Editing a minibinder against 7,8-dihydroneopterin aldolase

The starting design was an 89-residue minibinder that laid its fourth strand, its second helix and the loop between them against 7,8-dihydroneopterin aldolase from Chloroflexota. All structures and binding effects described here come from computation, not measurement.

Target sequence: METSPPYDSIILRKMEFFGFHGIEALERKQGQRFLVDVTCRKDLRLAGSTDDIGMTCNYAEIYSTVRRIVEGTPFKLIESVAELIAERILQIYPVREVTVRVSKPDVLLGGTLDYAAVEIRRAMESKGNAGNQEGKS

Starting design: SLEEALQRLIKFLNSALKKIKESPGDLKFEKEAGGNKLVVSKKDGIITVTLTSPKGNTREFIAPAKYPLKQIKKYAKYQLIYAVRKLNQ

Modelled complex:
Amino acid sequence: METSPPYDSIILRKMEFFGFHGIEALERKQGQRFLVDVTCRKDLRLAGSTDDIGMTCNYAEIYSTVRRIVEGTPFKLIESVAELIAERILQIYPVREVTVRVSKPDVLLGGTLDYAAVEIRRAMESKGNAGNQEGKS
Amino acid sequence: SLEEALQRLIKFLNSALKKIKESPGDLKFEKEAGGNKLVVSKKDGIITVTLTSPKGNTREFIAPAKYPLKQIKKYAKYQLIYAVRKLNQ
């Protein structure tokens, strides 16, 4: 019998950093603010029932991981920033899925807007069973 | 405190940017707070903002004056915050 576990969320919202990502020379030279939202999907029942920090993900460690990436080596595309954040979170933490949004709230585009952003969702790839599995489902 | 100085510099920056957008010519404004000197100028359609720390270290950023005032103010505010924190560490 196969059951889907519930999807709970660990949420870090509006993490603010100053970085130098961008295609434009001015962006790479002068930098700008970046806002990052991270949502991790994980079953939190065991952590909640046992009150055991070892059964959940450490918010401070997720924050530090995001900070290191956003304040680190510049990328041209915020897609690349978001991808690296998602990759590192999935490598470090036993979460089923991560959603990452990277926003440029102060972007100069010649007109008025609140922000430009990308948002990606990444999951651990399911492994096929030994036997006769044909790929995606 | 450094935070109080930063808030005075932000207020000054906003006022200077408004005056720059209201005038067609070249302009220069200066303010000092908490040992940090801020210079805001427009020349040939380019806004230049320069912060000099108490130790004499300087950081400069620009924005074309053609962008809407609201966007320039938002952009410049966070450039200034970064500069003050970076140069006073």

The binder's strand ran past the target's helical residues L26 and Q30. Its loop and the beginning of its helix met the target loop from P105 to D114, and later turns of the helix reached the target's R33, F18 and F20. Below, edited positions are always the binder's, and the residues they contact are the target's.

The first step was Q79→E/Y82→H, both in the helix. Q79 lay against F18 and Q30 and hydrogen-bonded to the backbone of Q30 and G31, while Y82 rested on F18 and F20. The variant was predicted to perform far worse than the running best, then the starting design. It had no reliable pose. Both edits put more polar groups beside aromatic rings, though their effects could not be separated.

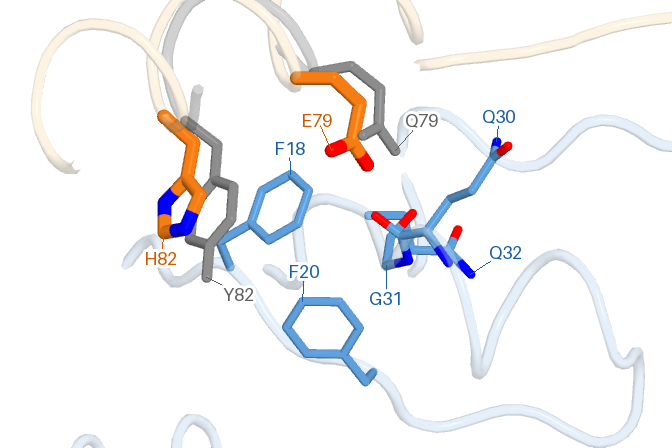
Q79→E/Y82→H overlaid on the earlier pose near F18, F20, Q30 and G31, with old side chains gray, new ones orange and target residues blue. These views use one predicted model apiece and draw its polar contacts as dashes; the description keeps to bonds found in a majority of the models.

Next came F61→I/Y67→L. In the strand, F61 leaned on Q30, and in the loop, Y67 covered L108, L109 and G110. In silico, the pair should lower affinity sharply. No dependable binding mode emerged, perhaps because branched side chains could not replace two flat rings.

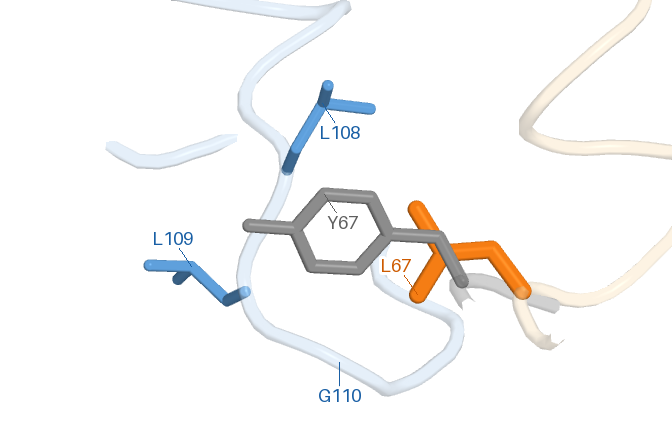
Y67→L beside target L108, L109 and G110.

Y78→I changed a helix residue that lay against R33. This edit should make binding weaker. Isoleucine kept R33 and also reached F18 and D106, while Q71 shifted along the target loop and Q79 stopped leaning on Q30. The extra neighbours may not have made up for an aromatic ring, which suits arginine's flat, charged end.

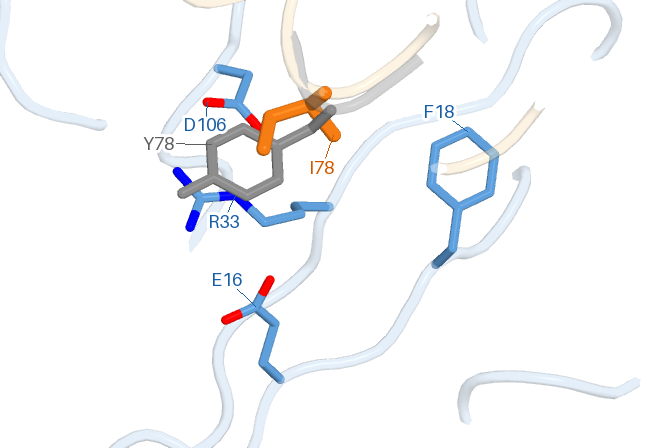
Y78→I with target F18, R33 and D106.

P68→Q/Y82→V replaced the loop proline touching G111 and the tyrosine on F18 and F20. With these edits, modelled binding appeared greatly diminished. The complex could not be placed with any certainty. A looser loop, a valine too short for the two phenylalanines, or both could have been responsible.

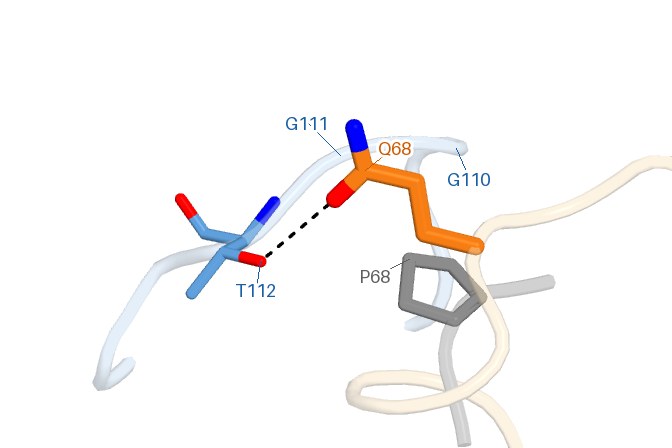
P68→Q near target G110, G111 and T112.

Y67→L was then tried alone, at the position spanning L108 to G110. The variant was predicted to perform worse than the running best. Leucine held L108 and G110 but lost L109, and neighbouring P68 came off G111. The smaller side chain probably covered this stretch less well.

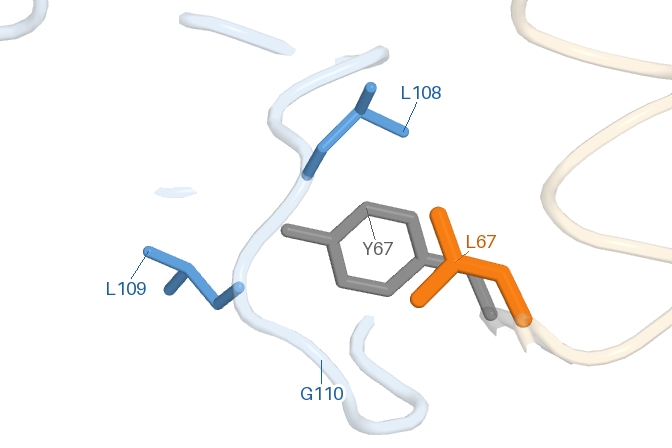
Y67→L against target L108, L109 and G110.

Y78→E/Y82→L exchanged the helix tyrosines facing R33 and the F18/F20 patch. By the calculation, this should lower affinity substantially. There was no trustworthy pose. Glutamate could in principle pair with R33, but any such benefit was apparently too small with both rings gone.

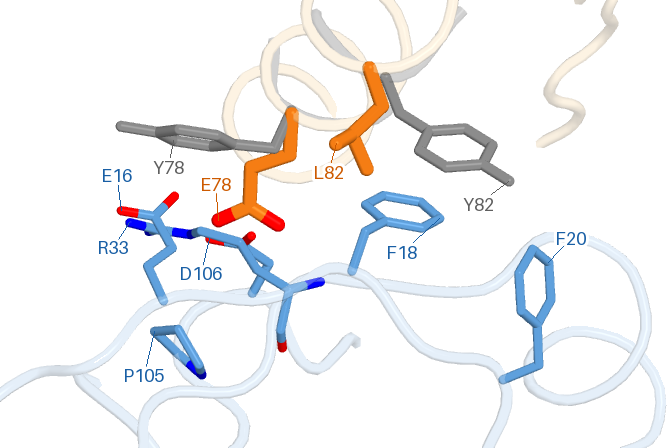
Y78→E/Y82→L overlaid on the earlier pose near target F18, F20 and R33.

F61→L altered only the strand residue resting on Q30. This edit should make binding much weaker. Although leucine is also hydrophobic, no convincing complex formed. The ring may offer Q30 a flat surface or brace the binder's own strand, and the contacts did not distinguish these roles.

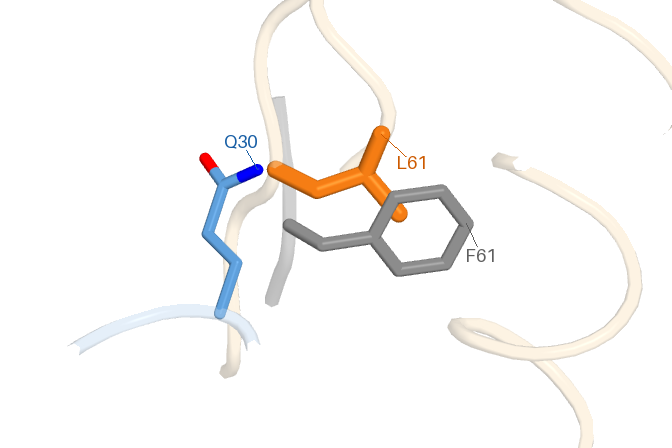
F61→L beside target Q30.

Q79→Y put a ring in place of the glutamine that touched F18 and bonded to the backbone of Q30 and G31. In its presence, predicted binding appeared strongly diminished. Tyrosine still touched F18 and Q30 but made neither hydrogen bond. Y75 picked up G31 and Q32, yet the lost bonds from the glutamine amide probably mattered more.

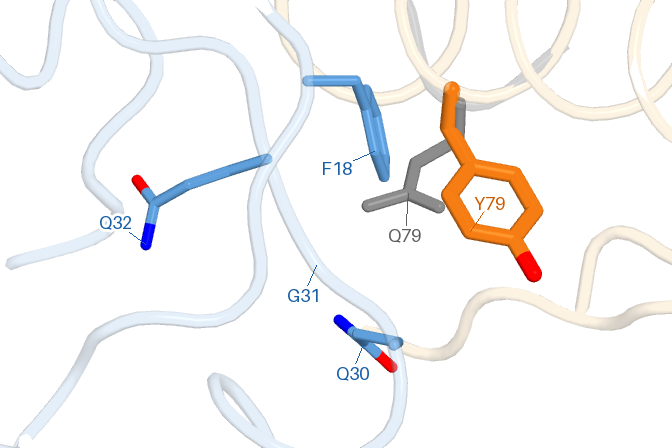
Q79→Y among target F18, Q30, G31 and Q32.

K74→D/Y78→L followed. K74, in the helix, bonded to the backbone of P105 and D114, close to the like-charged R33 on which Y78 rested. The variant was computed to perform far worse than the running best. Its placement was unresolved. Aspartate removed the charge conflict, but it is short and cannot donate hydrogen bonds to backbone carbonyls. Losing the ring at 78 may have added to the cost.

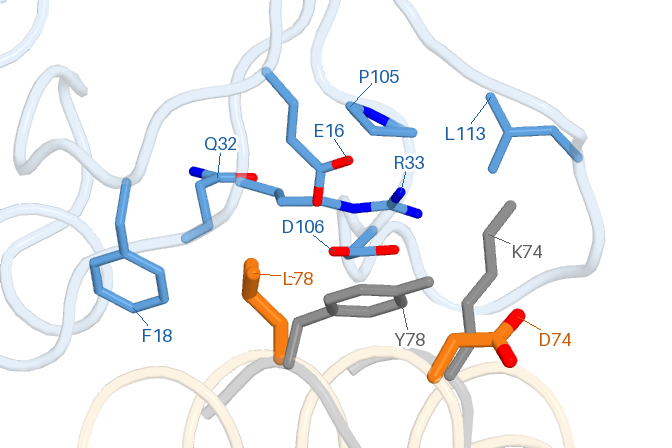
K74→D/Y78→L overlaid on the earlier pose near target R33, P105 and D106.

Q71→F/Y78→Q changed the helix glutamine that bonded to the V107 backbone and touched T112, along with the tyrosine on R33. In silico, these edits should reduce affinity severely. No credible pose was found. Phenylalanine has no polar group to offer the loop backbone, although the edit at 78 could share the blame.

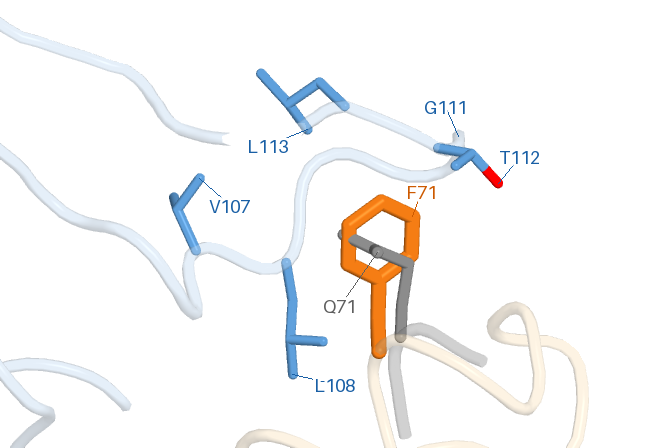
Q71→F overlaid on the earlier pose near target V107, G111 and T112.

I62→V/A63→I edited adjacent strand residues. I62 touched L26 and made a backbone hydrogen bond to Q30, whereas A63 had no consistent partner. Adding the pair should make binding tighter, and both edits were carried into a new running best. Valine kept the bond but left L26, and I63 just grazed L108. P68 gained G110, and Q71 traded V107 and T112 for backbone bonds to L109 and G110. Two β-branched residues may have steadied the strand, but neither edit could be credited alone.

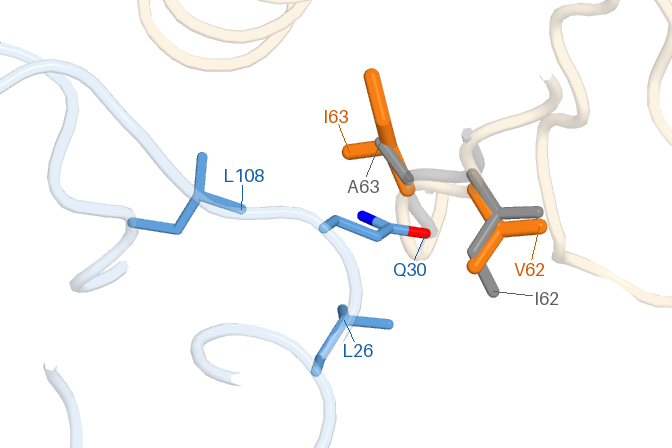
I62→V/A63→I with target L26, Q30 and L108.

On that design, Y67→W enlarged the ring covering L108 to G110. Modelled binding appeared greatly diminished. Tryptophan kept L109 and G110 but lost L108, and Q71 gave up its bonds to L109, G110 and G111, regaining V107. Since leucine had also done worse here, the site seemed to suit a ring of tyrosine's size.

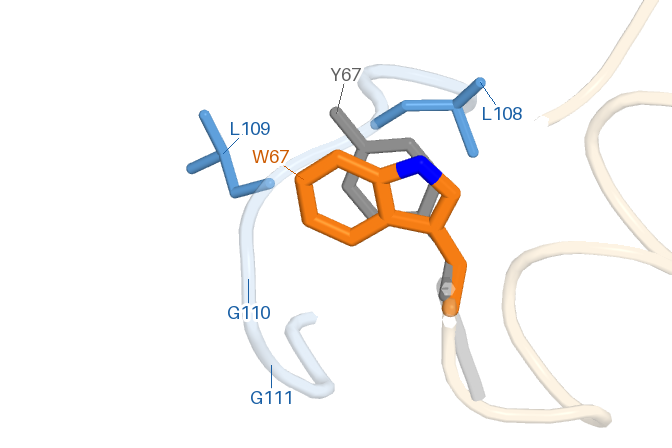
Y67→W against target L108 to G111.

I63→S/P68→R replaced the isoleucine grazing L108 and the proline on G110. The variant was predicted to perform far worse than the running best. Serine still brushed L108, but arginine left G110 and only skimmed T112, and Q71 lost its bonds to L109 and G110. Compact proline may fit these glycines better, though serine could also have loosened the strand.

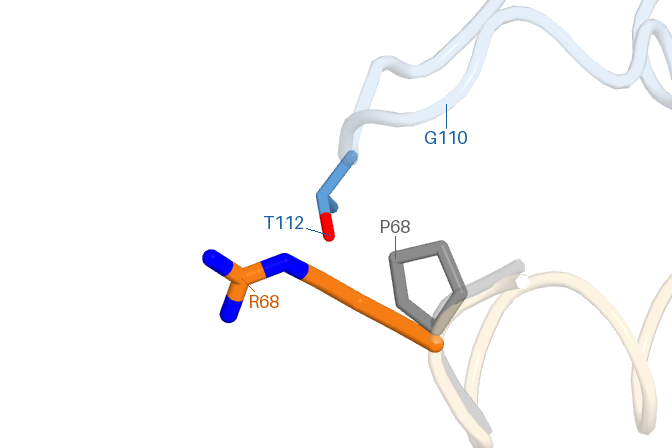
P68→R near target G110 and T112.

K74→R lengthened the basic residue bonded to the backbone of P105 and D114. In silico, this should leave affinity about the same, and lysine stayed. Arginine kept both bonds and also lay against P105 and D106. Either long, positive hydrogen-bond donor appeared able to do the job.

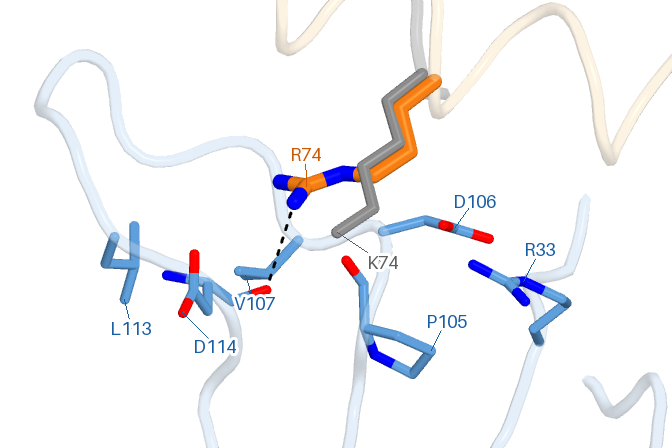
K74→R with target R33, P105, D106 and D114.

Q71→L/Y75→E changed two helix residues. Q71 bonded to the backbone from L109 to G111, while Y75 bonded to Q30 and lay across D106 and L108. Together the edits should make binding far weaker. The model gave no reliable arrangement. Leucine cannot make glutamine's bonds and glutamate would bring a like charge near D106, so either might have hurt.

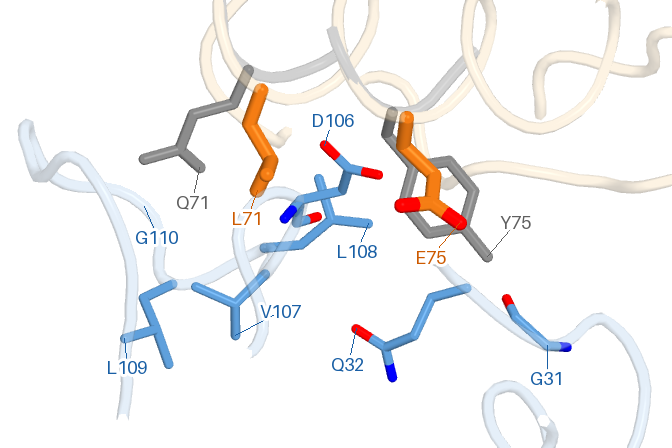
Q71→L/Y75→E overlaid on the earlier pose near target D106 to G110.

Y75→K put a positive charge at that same position between Q30, D106 and L108. Predicted binding appeared essentially unaffected, and tyrosine was retained. Lysine lost the Q30 bond but still lay along D106 and L108 and bonded to the D106 backbone, which plausibly compensated. Q71 lost its bonds to L109 and G110, suggesting that those particular partners were dispensable.

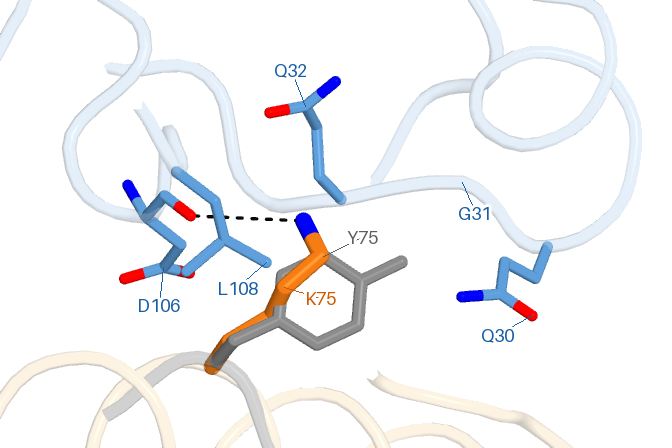
Y75→K among target Q30, D106 and L108.

R59→F/Y82→R replaced a strand arginine bonded to the Q30 backbone and the tyrosine on F18 and F20. The variant was computed to perform worse than the running best. F59 found no lasting partner, R82 kept only F18, and F61 came away from Q30. Q71 made new loop contacts, but these apparently did not offset the losses around Q30 and F20.

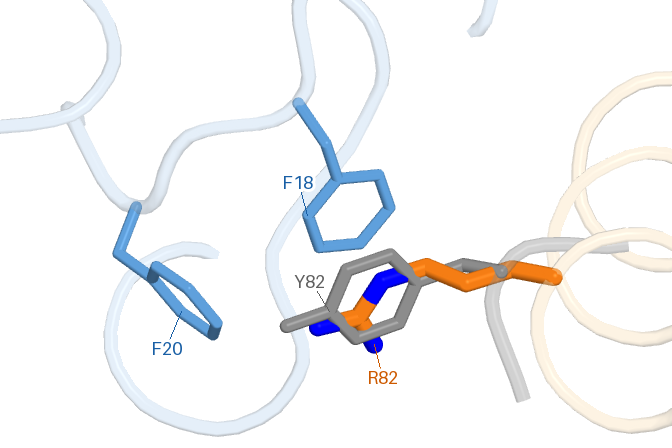
Y82→R beside target F18 and F20.

Q79→E was then tested alone, on the glutamine bonded to the backbone of Q30 and G31. In silico, it should lower affinity drastically. No dependable pose remained. Glutamate has nearly the same shape but is charged and lacks the amide NH2. Taken with the tyrosine result, this suggested a need for a neutral, well-placed hydrogen-bond donor.

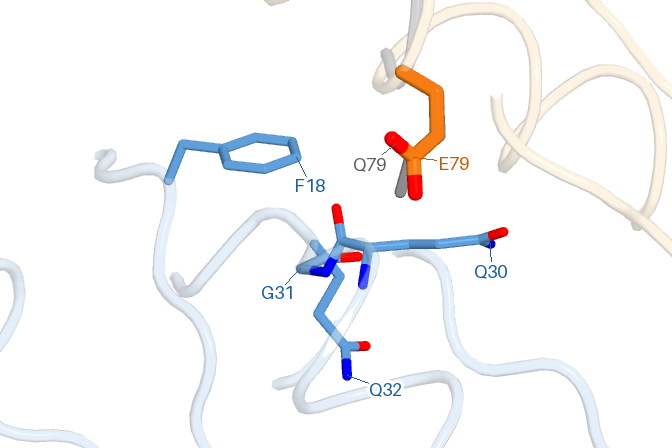
Q79→E overlaid on the earlier pose near target F18, Q30 and G31.

P64→D changed a strand proline that only brushed L26. This edit should make binding tighter, and it was kept. Aspartate itself made no persistent contact, but V62 regained L26 and Q79 regained F18, while Q71 lost its bonds to L109 and G110. Removing proline may have let the strand settle. The same shifts accompanied Y75→K with no predicted gain, however, so contacts alone did not explain the result.

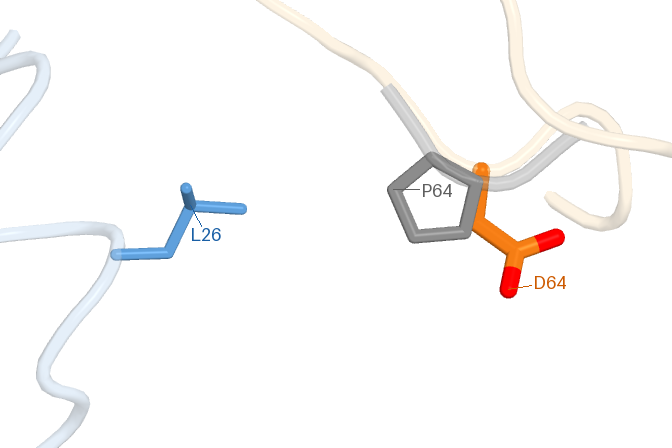
P64→D near target L26.

The best design overall carried I62→V/A63→I/P64→D. It was predicted to bind far better than the starting design, with a well-defined interface.

Final design: SLEEALQRLIKFLNSALKKIKESPGDLKFEKEAGGNKLVVSKKDGIITVTLTSPKGNTREFVIDAKYPLKQIKKYAKYQLIYAVRKLNQ

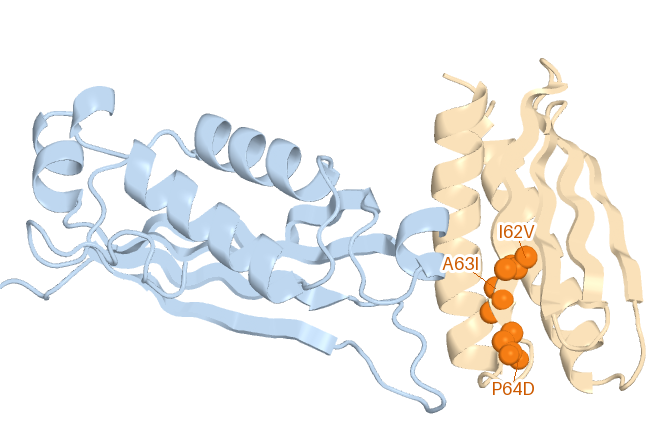
The final complex, with the target pale blue, the binder pale orange and side chains that differ from the start as orange spheres.

For this target, the predictions favor a binder that surrounds Q30 and the adjoining backbone, using glutamine at 79, phenylalanine at 61, the main chain of 62 and probably arginine at 59. Along the target's P105 to D114 loop, they favor tyrosine at 67 and lysine or arginine at 74, with tyrosine or lysine at 75. Tyrosine at 78 suits R33. Proline at 68, glutamine at 71 for the loop backbone, and tyrosine at 82 over F18 and F20 also look worth keeping, although they were only changed in pairs.

The predictions argue against swapping the rings at 61, 67 and 78 for aliphatic side chains, enlarging 67, or putting glutamate or tyrosine at 79. Every variant with an acid added to the helix face also fared badly, though mostly alongside another edit. The predicted gains came from strand positions 62 to 64, where side chains made little direct contact and may instead have helped seat the rest of the interface.